The target is small ubiquitin-related modifier (SUMO) from Clupeocephala: MADEKPKEAVKTESNEHINLKVAGQDGSIVQFKIKRHTPLIKLMKAYCDRQGLAMRQIRFRFDGQPVNETDTPSQLEMEDEDTIDVFQQQTGGLI

The starting design is a 93-residue minibinder: ETIRFIYIADEGETLDDLLDIAIEIVAELTEGKISESEISKDFRKLSAKNPSGEIVANNEDYDITVTFLKDDDDPNKYKYFEIEIKPKSSNNQ

Folding the sequences together gives this model.
């Protein structure tokens, strides 16, 4: 049973998928699958749409660094099962 | 426990690419109990009548839902699709 099962493992498109987790401050986890060259802005928008959040009210970080709109998993050297953290942007205190 | 994840469509991916990916995922998660043609048939029906296509698949152990969300700018493209897997209750489902 050591052999690979390459039935679906065709690399003709050269774009590999990666699984990513997005962890919210409320303890929620949303799992995504995305190609390594797809801009992460698409993932961030989908997260906001699904969670009912406004993009301007949160920030995404990977390895402590902000995730920018044009970043891709390949550019950030993300690997399968990596986690992106979500933080509230509003910290000005209070009203 | 419900398992949920989202596939993010890339700019170059066609509908056929997305369908193949979704079918592969559903087939893998159901261990082949739901055929490729069955999933494709349901997706085509829902896409024709609903901008957000929904494919429902289940067996004795799982309820599986695949929902396709269209791109804002191109009605022939999708922003993403979501897969939800819900285990059935052990007693009386």
């Amino acid at each position: 049973m050591a052999d690979e099962k390459p039935k679906e493992a065709v690399k003709t498109e050269s774009n590999e998928h990666i699984n990513l987790k997005v962890a919210g401050q409320d303890g929620s986890i949303v799992q995504f699958k995305i190609k390594r060259h797809t801009p992460l802005i698409k993932l961030m928008k989908a997260y906001c749409d699904r969670q009912g959040l406004a993009m301007r009210q949160i920030r995404f970080r990977f390895d402590g660094q902000p995730v920018n709109e044009t970043d891709t998993p390949s550019q950030l050297e993300m690997e399968d099962e990596d986690t992106i953290d979500v933080f509230q942007q509003q910290t000005g205190g209070l009203i | 426990e419900t398992i949920r994840f989202i596939y993010i469509a890339d700019e170059g991916e066609t509908l056929d690419d997305l369908l193949d990916i979704a079918i592969e995922i559903v087939a893998e998660l159901t261990e082949g109990k739901i055929s490729e043609s069955e999933i494709s048939k349901d997706f085509r029906k829902l896409s024709a009548k609903n901008p957000s296509g929904e494919i429902v698949a289940n067996n004795e152990d799982y309820d599986i839902t695949v929902t396709f969300l269209k791109d804002d700018d191109d009605p022939n493209k999708y922003k993403y699709f979501e897969i939800e897997i819900k285990p059935k209750s052990s007693n009386n489902q």

The site lies between a target strand, running from Ile29 to Lys35, and a target helix carrying Lys42, Leu43, Ala46, Asp49 and Arg50. The binder's first strand pairs with the target strand through backbone hydrogen bonds, while its fourth strand faces the helix.

Every structure and binding effect here is computed, not measured. Each mutant is built on and compared with the reference, meaning the best design so far.

What does Ser35Val do in a binder loop? The mutant ties with the reference in silico. Neither the polar serine nor the nonpolar valine keeps a lasting contact with the target, and the starting design remains the reference.

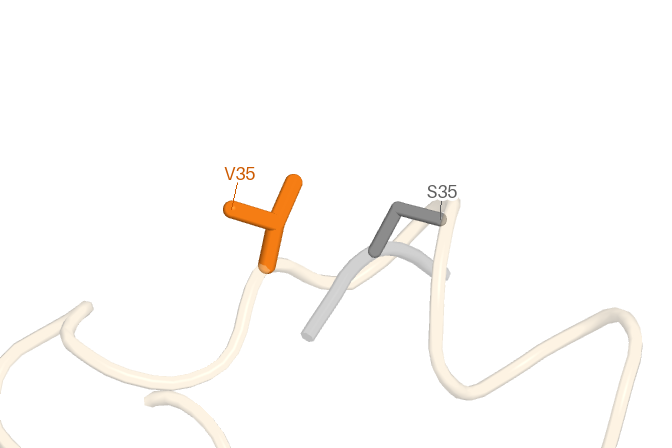
Ser35Val, with the old side chain (gray) overlaid on the new (orange) and no target residue (blue in other close-ups) near enough to draw. In every panel, a dashed line is a polar contact in that particular model; a bond that most other predictions lack is treated as absent in the text.

How does Glu82Tyr fare on the binder's fourth strand? It outperforms the reference in silico and is carried forward. Glu82 lies against target Arg50 and forms a salt bridge with it, while tyrosine keeps the packing without the charge. An aromatic ring may offer arginine's flat guanidinium group a better surface. Elsewhere, binder Ile6 gains contact with target Val30 and Ala46, and binder Asp10 takes over from Glu13 in pairing with target Lys35.

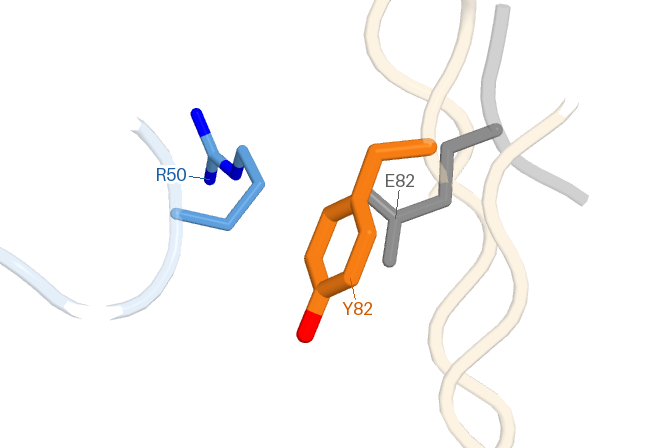
Glu82Tyr beside target Arg50.

What about Leu69His, on the binder's third strand? Predicted performance is about the same, so leucine stays. Both side chains only graze target Asp49 and Arg50, probably too lightly for the swap to matter.

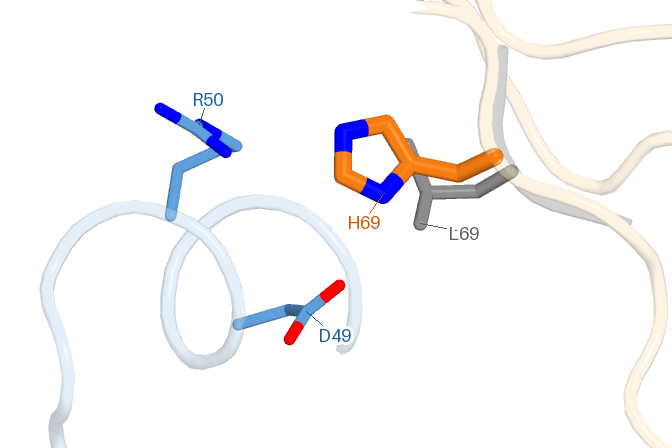
Leu69His with target Asp49 and Arg50.

And a negative charge there, with Leu69Glu? This mutant also matches the reference in silico and is set aside. Where leucine hardly reaches the target, glutamate forms a salt bridge with its Arg50 but also sits near its negative Asp49. The attraction and repulsion may cancel.

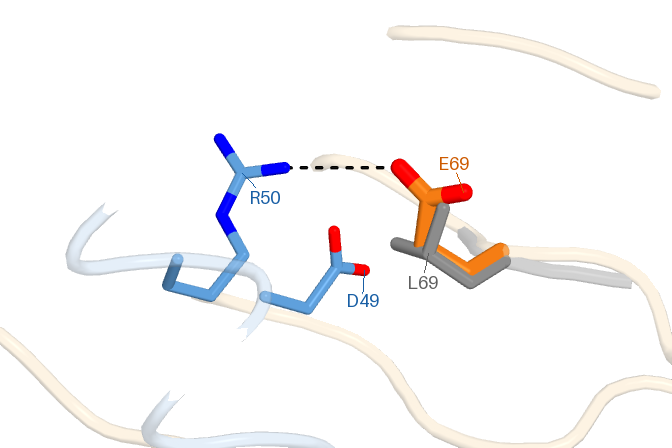
Leu69Glu with target Asp49 and Arg50.

What happens with Ile6Lys, in the binder's first strand? It underperforms the reference in silico by a wide margin and is dropped. Isoleucine nestles among target Val30, Phe32, Ala46 and Arg50. Lysine keeps the backbone hydrogen bonds to target Gln31 and Lys33, but loses Val30 and Ala46 and brings a positive charge close to Arg50. Poorer packing and repulsion probably both contribute, and binder Arg4 also loses its backbone bond to target Gln31.

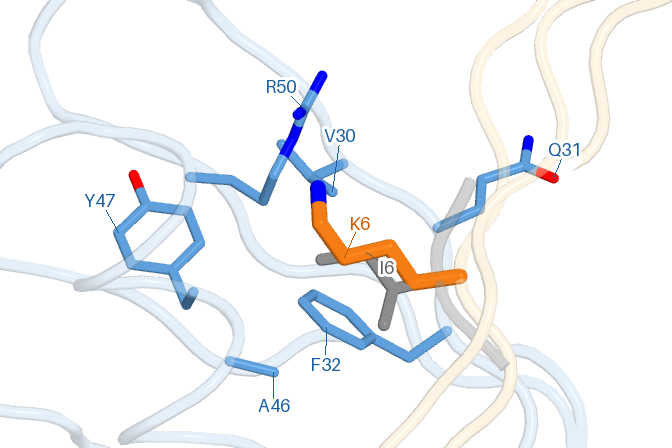
Ile6Lys among target Val30, Gln31, Phe32, Ala46, Tyr47 and Arg50.

What does Asp10Glu change in the loop after that strand? Very little: the mutant is level with the reference in silico, and aspartate stays. The longer acid still rests on target Lys35 but exchanges that salt bridge for a hydrogen bond to target Thr38, apparently an even trade.

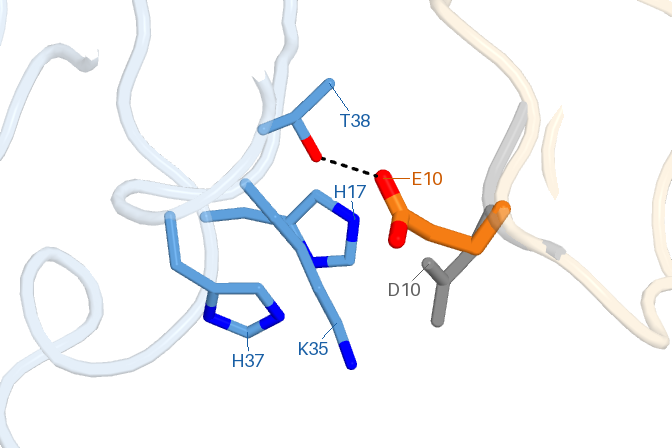
Asp10Glu with target His17, Lys35, His37 and Thr38.

How does Asn59Tyr do on the binder's second strand? In silico it outperforms the reference, and it takes over that role, carrying both Tyr59 and Tyr82. Neither asparagine nor tyrosine touches the target consistently, so the contacts do not explain the gain.

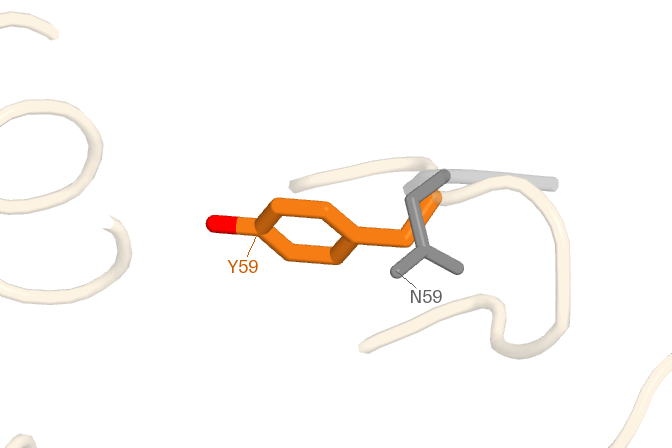
Asn59Tyr, with no target residue near enough to draw.

What if Tyr82Glu now restores the binder's original glutamate? The mutant underperforms heavily in silico, so Tyr82 stays. The salt bridge to target Arg50 returns, but the packing against it is lost. Binder Arg4 and Ile6 also lose touch with target Val30, and Arg4 gives up its backbone bond to target Gln31 and ends up near the like-charged Arg50. Both directions of this swap suggest that the ring helps seat the neighboring strand.

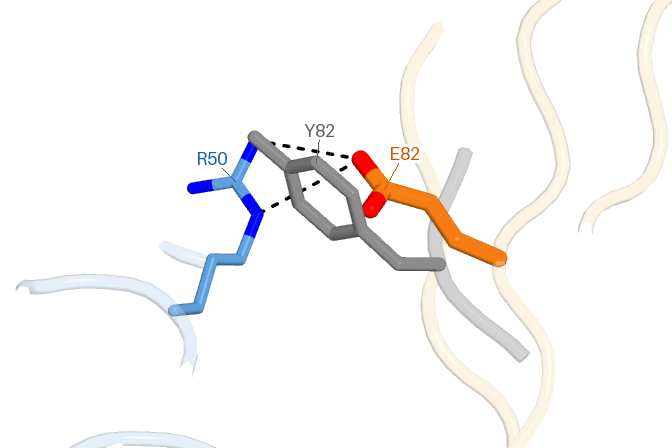
Tyr82Glu beside target Arg50.

What comes of Tyr80Val, also on the binder's fourth strand? It underperforms the reference in silico and is not kept. Tyrosine stretches across Ala46, Asp49 and Arg50 of the target helix and hydrogen-bonds to Asp49, whereas valine only brushes Ala46. A new salt bridge from binder Glu84 to target Arg50 seems unable to make up for the lost reach.

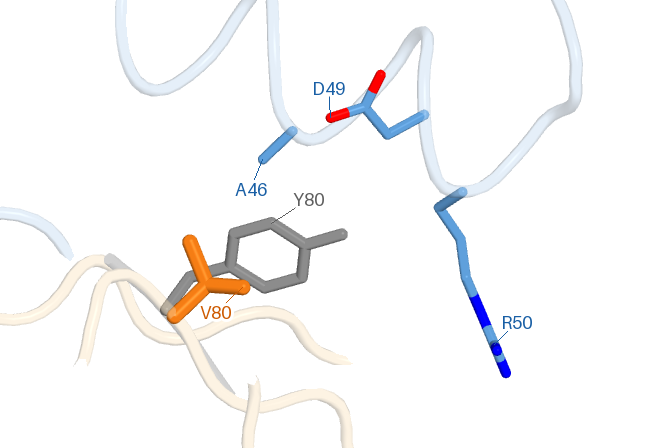
Tyr80Val facing target Ala46, Asp49 and Arg50.

How does the binder's first strand respond to Ile6Trp? The mutant underperforms in silico, leaving isoleucine in place. Tryptophan touches the same target residues, Val30, Phe32, Ala46 and Arg50, and keeps the backbone pairing, so its own contacts do not explain the drop. Its bulk may fit the groove less well, which would be consistent with binder Arg4 losing contact with target Val30.

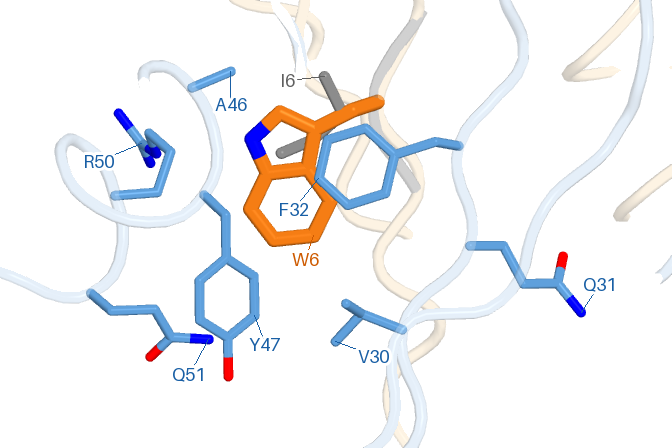
Ile6Trp among target Val30, Gln31, Phe32, Ala46, Tyr47, Arg50 and Gln51.

What about a small polar side chain on the fourth strand, with Tyr80Thr? This edit underperforms the reference in silico and is discarded. Threonine has a hydroxyl, like tyrosine, but makes no hydrogen bond to target Asp49 and only skims target Ala46. Binder Glu84 again pairs with target Arg50. Since valine behaves similarly, the likely problem is length more than polarity.

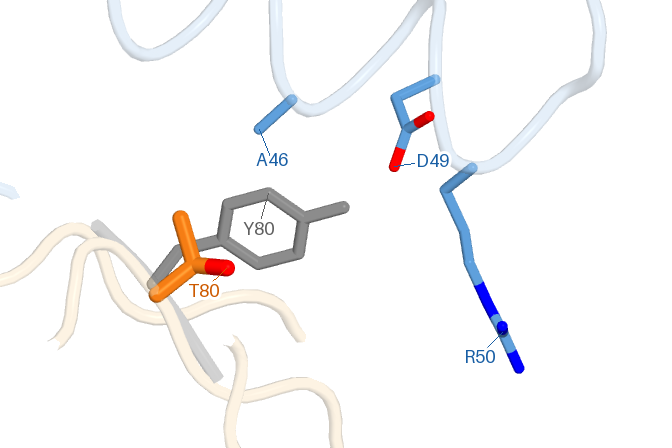
Tyr80Thr facing target Ala46, Asp49 and Arg50.

Where does Tyr7Asn, in the binder's first strand, leave the design? It is on a par with the reference in silico, and tyrosine is retained. Tyr7 hydrogen-bonds to target His17 and leans on both His17 and Lys33, while asparagine makes only glancing contact with Lys33. Binder Asp10 picks up packing on target His17 and loses its salt bridge to Lys35. The ring's contacts seem to matter less than their appearance suggests.

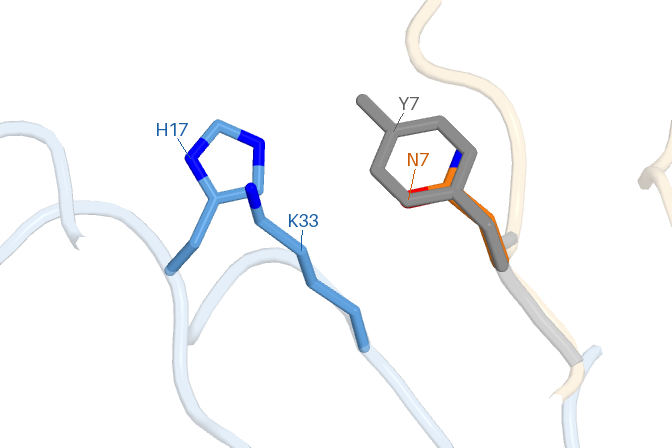
Tyr7Asn with target His17 and Lys33.

What does Phe5Tyr do on the same strand? The computed result is essentially unchanged, so the reference stands. Tyrosine preserves phenylalanine's packing on target Gln31, Phe32 and Lys33 and adds a hydrogen bond to target Asn19. Such bonds often bring little, because both partners must give up bonds to water.

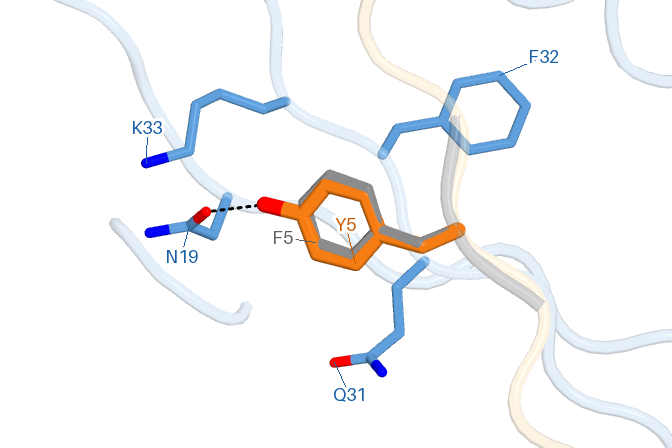
Phe5Tyr with target Asn19, Gln31, Phe32 and Lys33.

And Phe5Ile? In silico, this mutant underperforms the reference, and phenylalanine stays. Isoleucine is hydrophobic too, but it loses target Phe32 and scarcely meets Gln31 and Lys33. Together with the tyrosine result, this suggests that the position needs a broad, flat ring lying across the target strand.

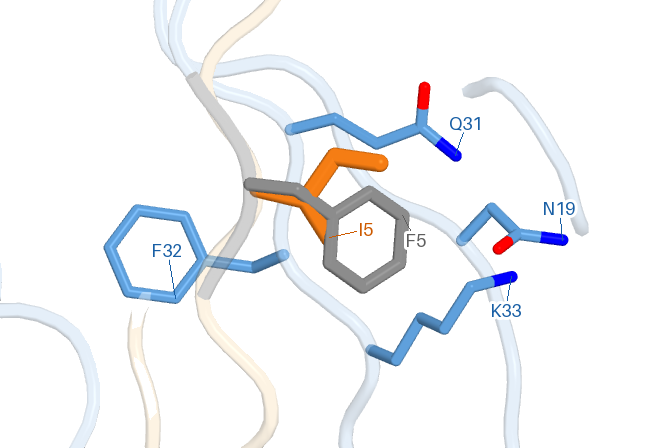
Phe5Ile with target Asn19, Gln31, Phe32 and Lys33.

What is the effect of Ala9Trp, in the loop just past the binder's first strand? It underperforms in silico and is left behind. Alanine and tryptophan both make only marginal contact with target Lys42, so the interface offers no clear reason. The loop may simply accommodate a large side chain poorly.

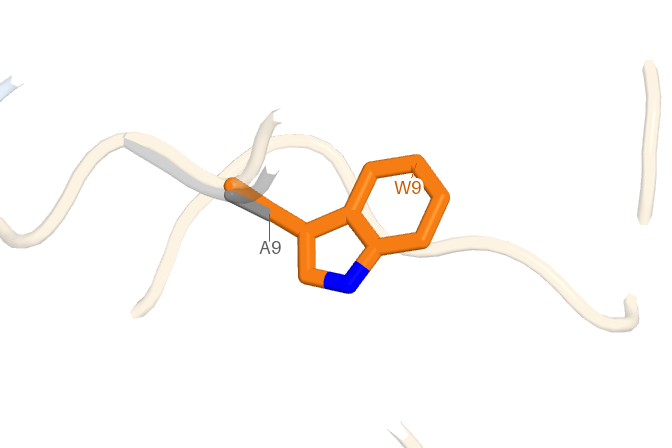
Ala9Trp, with no target residue near enough to draw.

How does Asp10Glu behave now that the binder carries Tyr59? Once more it ties with the reference in silico and is not adopted. Here aspartate has a hydrogen bond to target His17 and a salt bridge to target Lys35. Glutamate gives these up, stays against Lys35 and bonds to target Thr38, suggesting that this polar patch accepts either arrangement.

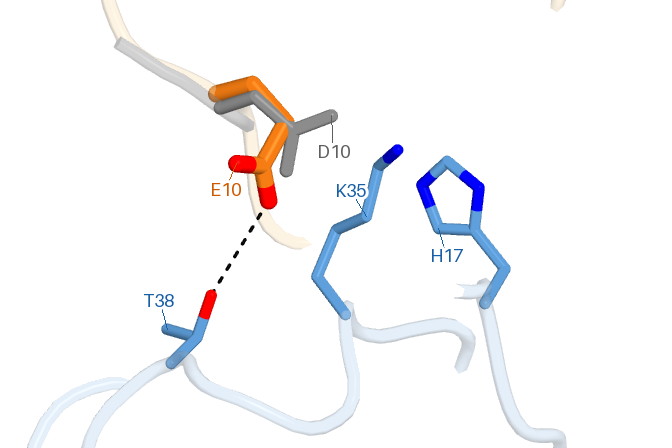
Asp10Glu with target His17, Lys35 and Thr38.

What does Ile8Pro do at the end of the binder's first strand? The mutant underperforms the reference in silico, so isoleucine remains. Ile8 sits among target Phe32, Ile34, Lys42 and Leu43, and its backbone pairs with target Lys33. Proline, which has no amide hydrogen to donate, loses that pairing along with the Ile34 contact. These losses probably outweigh a new hydrogen bond from the backbone of binder Ala9 to target Lys42.

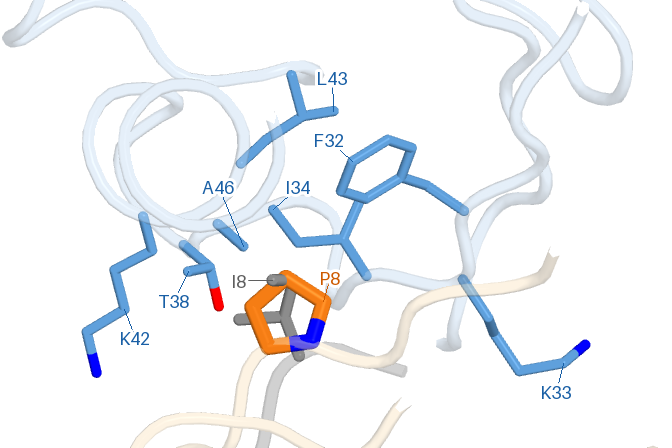
Ile8Pro among target Phe32, Lys33, Ile34, Thr38, Lys42, Leu43 and Ala46.

The best design overall carries Glu82Tyr and Asn59Tyr, and it far outperforms the start in silico, with a confidently predicted interface. Its sequence is: ETIRFIYIADEGETLDDLLDIAIEIVAELTEGKISESEISKDFRKLSAKNPSGEIVANYEDYDITVTFLKDDDDPNKYKYFYIEIKPKSSNNQ

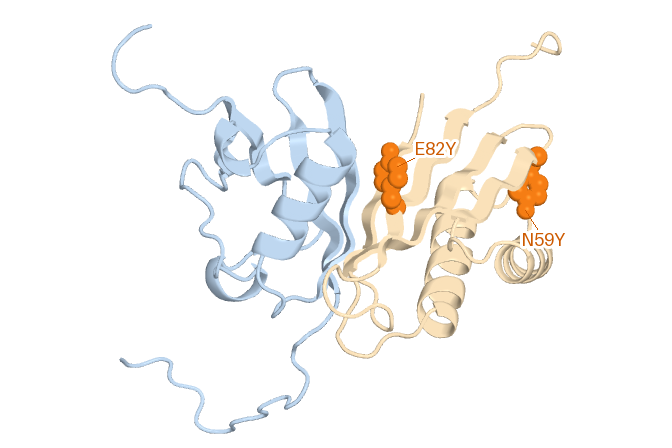
The final complex, with the target pale blue, the binder pale orange and the binder's Tyr59 and Tyr82 side chains as orange spheres.

For this target, the predictions favor a binder strand whose backbone pairs with target Gln31 and Lys33 through binder positions 4, 6 and 8. Isoleucine at binder positions 6 and 8 fills the groove around target Phe32, and an aromatic ring at position 5, either phenylalanine or tyrosine, covers the target strand. Against the target helix, they favor tyrosine at binder position 80, long enough to reach Ala46, Asp49 and Arg50, and tyrosine over glutamate at position 82, beside Arg50. Tyrosine is also preferred at binder position 59, although it makes no steady contact with the target.

The predictions argue against a positive charge or a very bulky ring at binder position 6, proline at 8, isoleucine at 5, tryptophan at 9 and short side chains at 80. Binder positions 7, 10, 35 and 69 tolerate the edits tried. Extra hydrogen bonds and salt bridges around the rim bring little predicted benefit, so the priority is intact strand pairing, a snug hydrophobic fit in the groove and aromatic rings along its sides.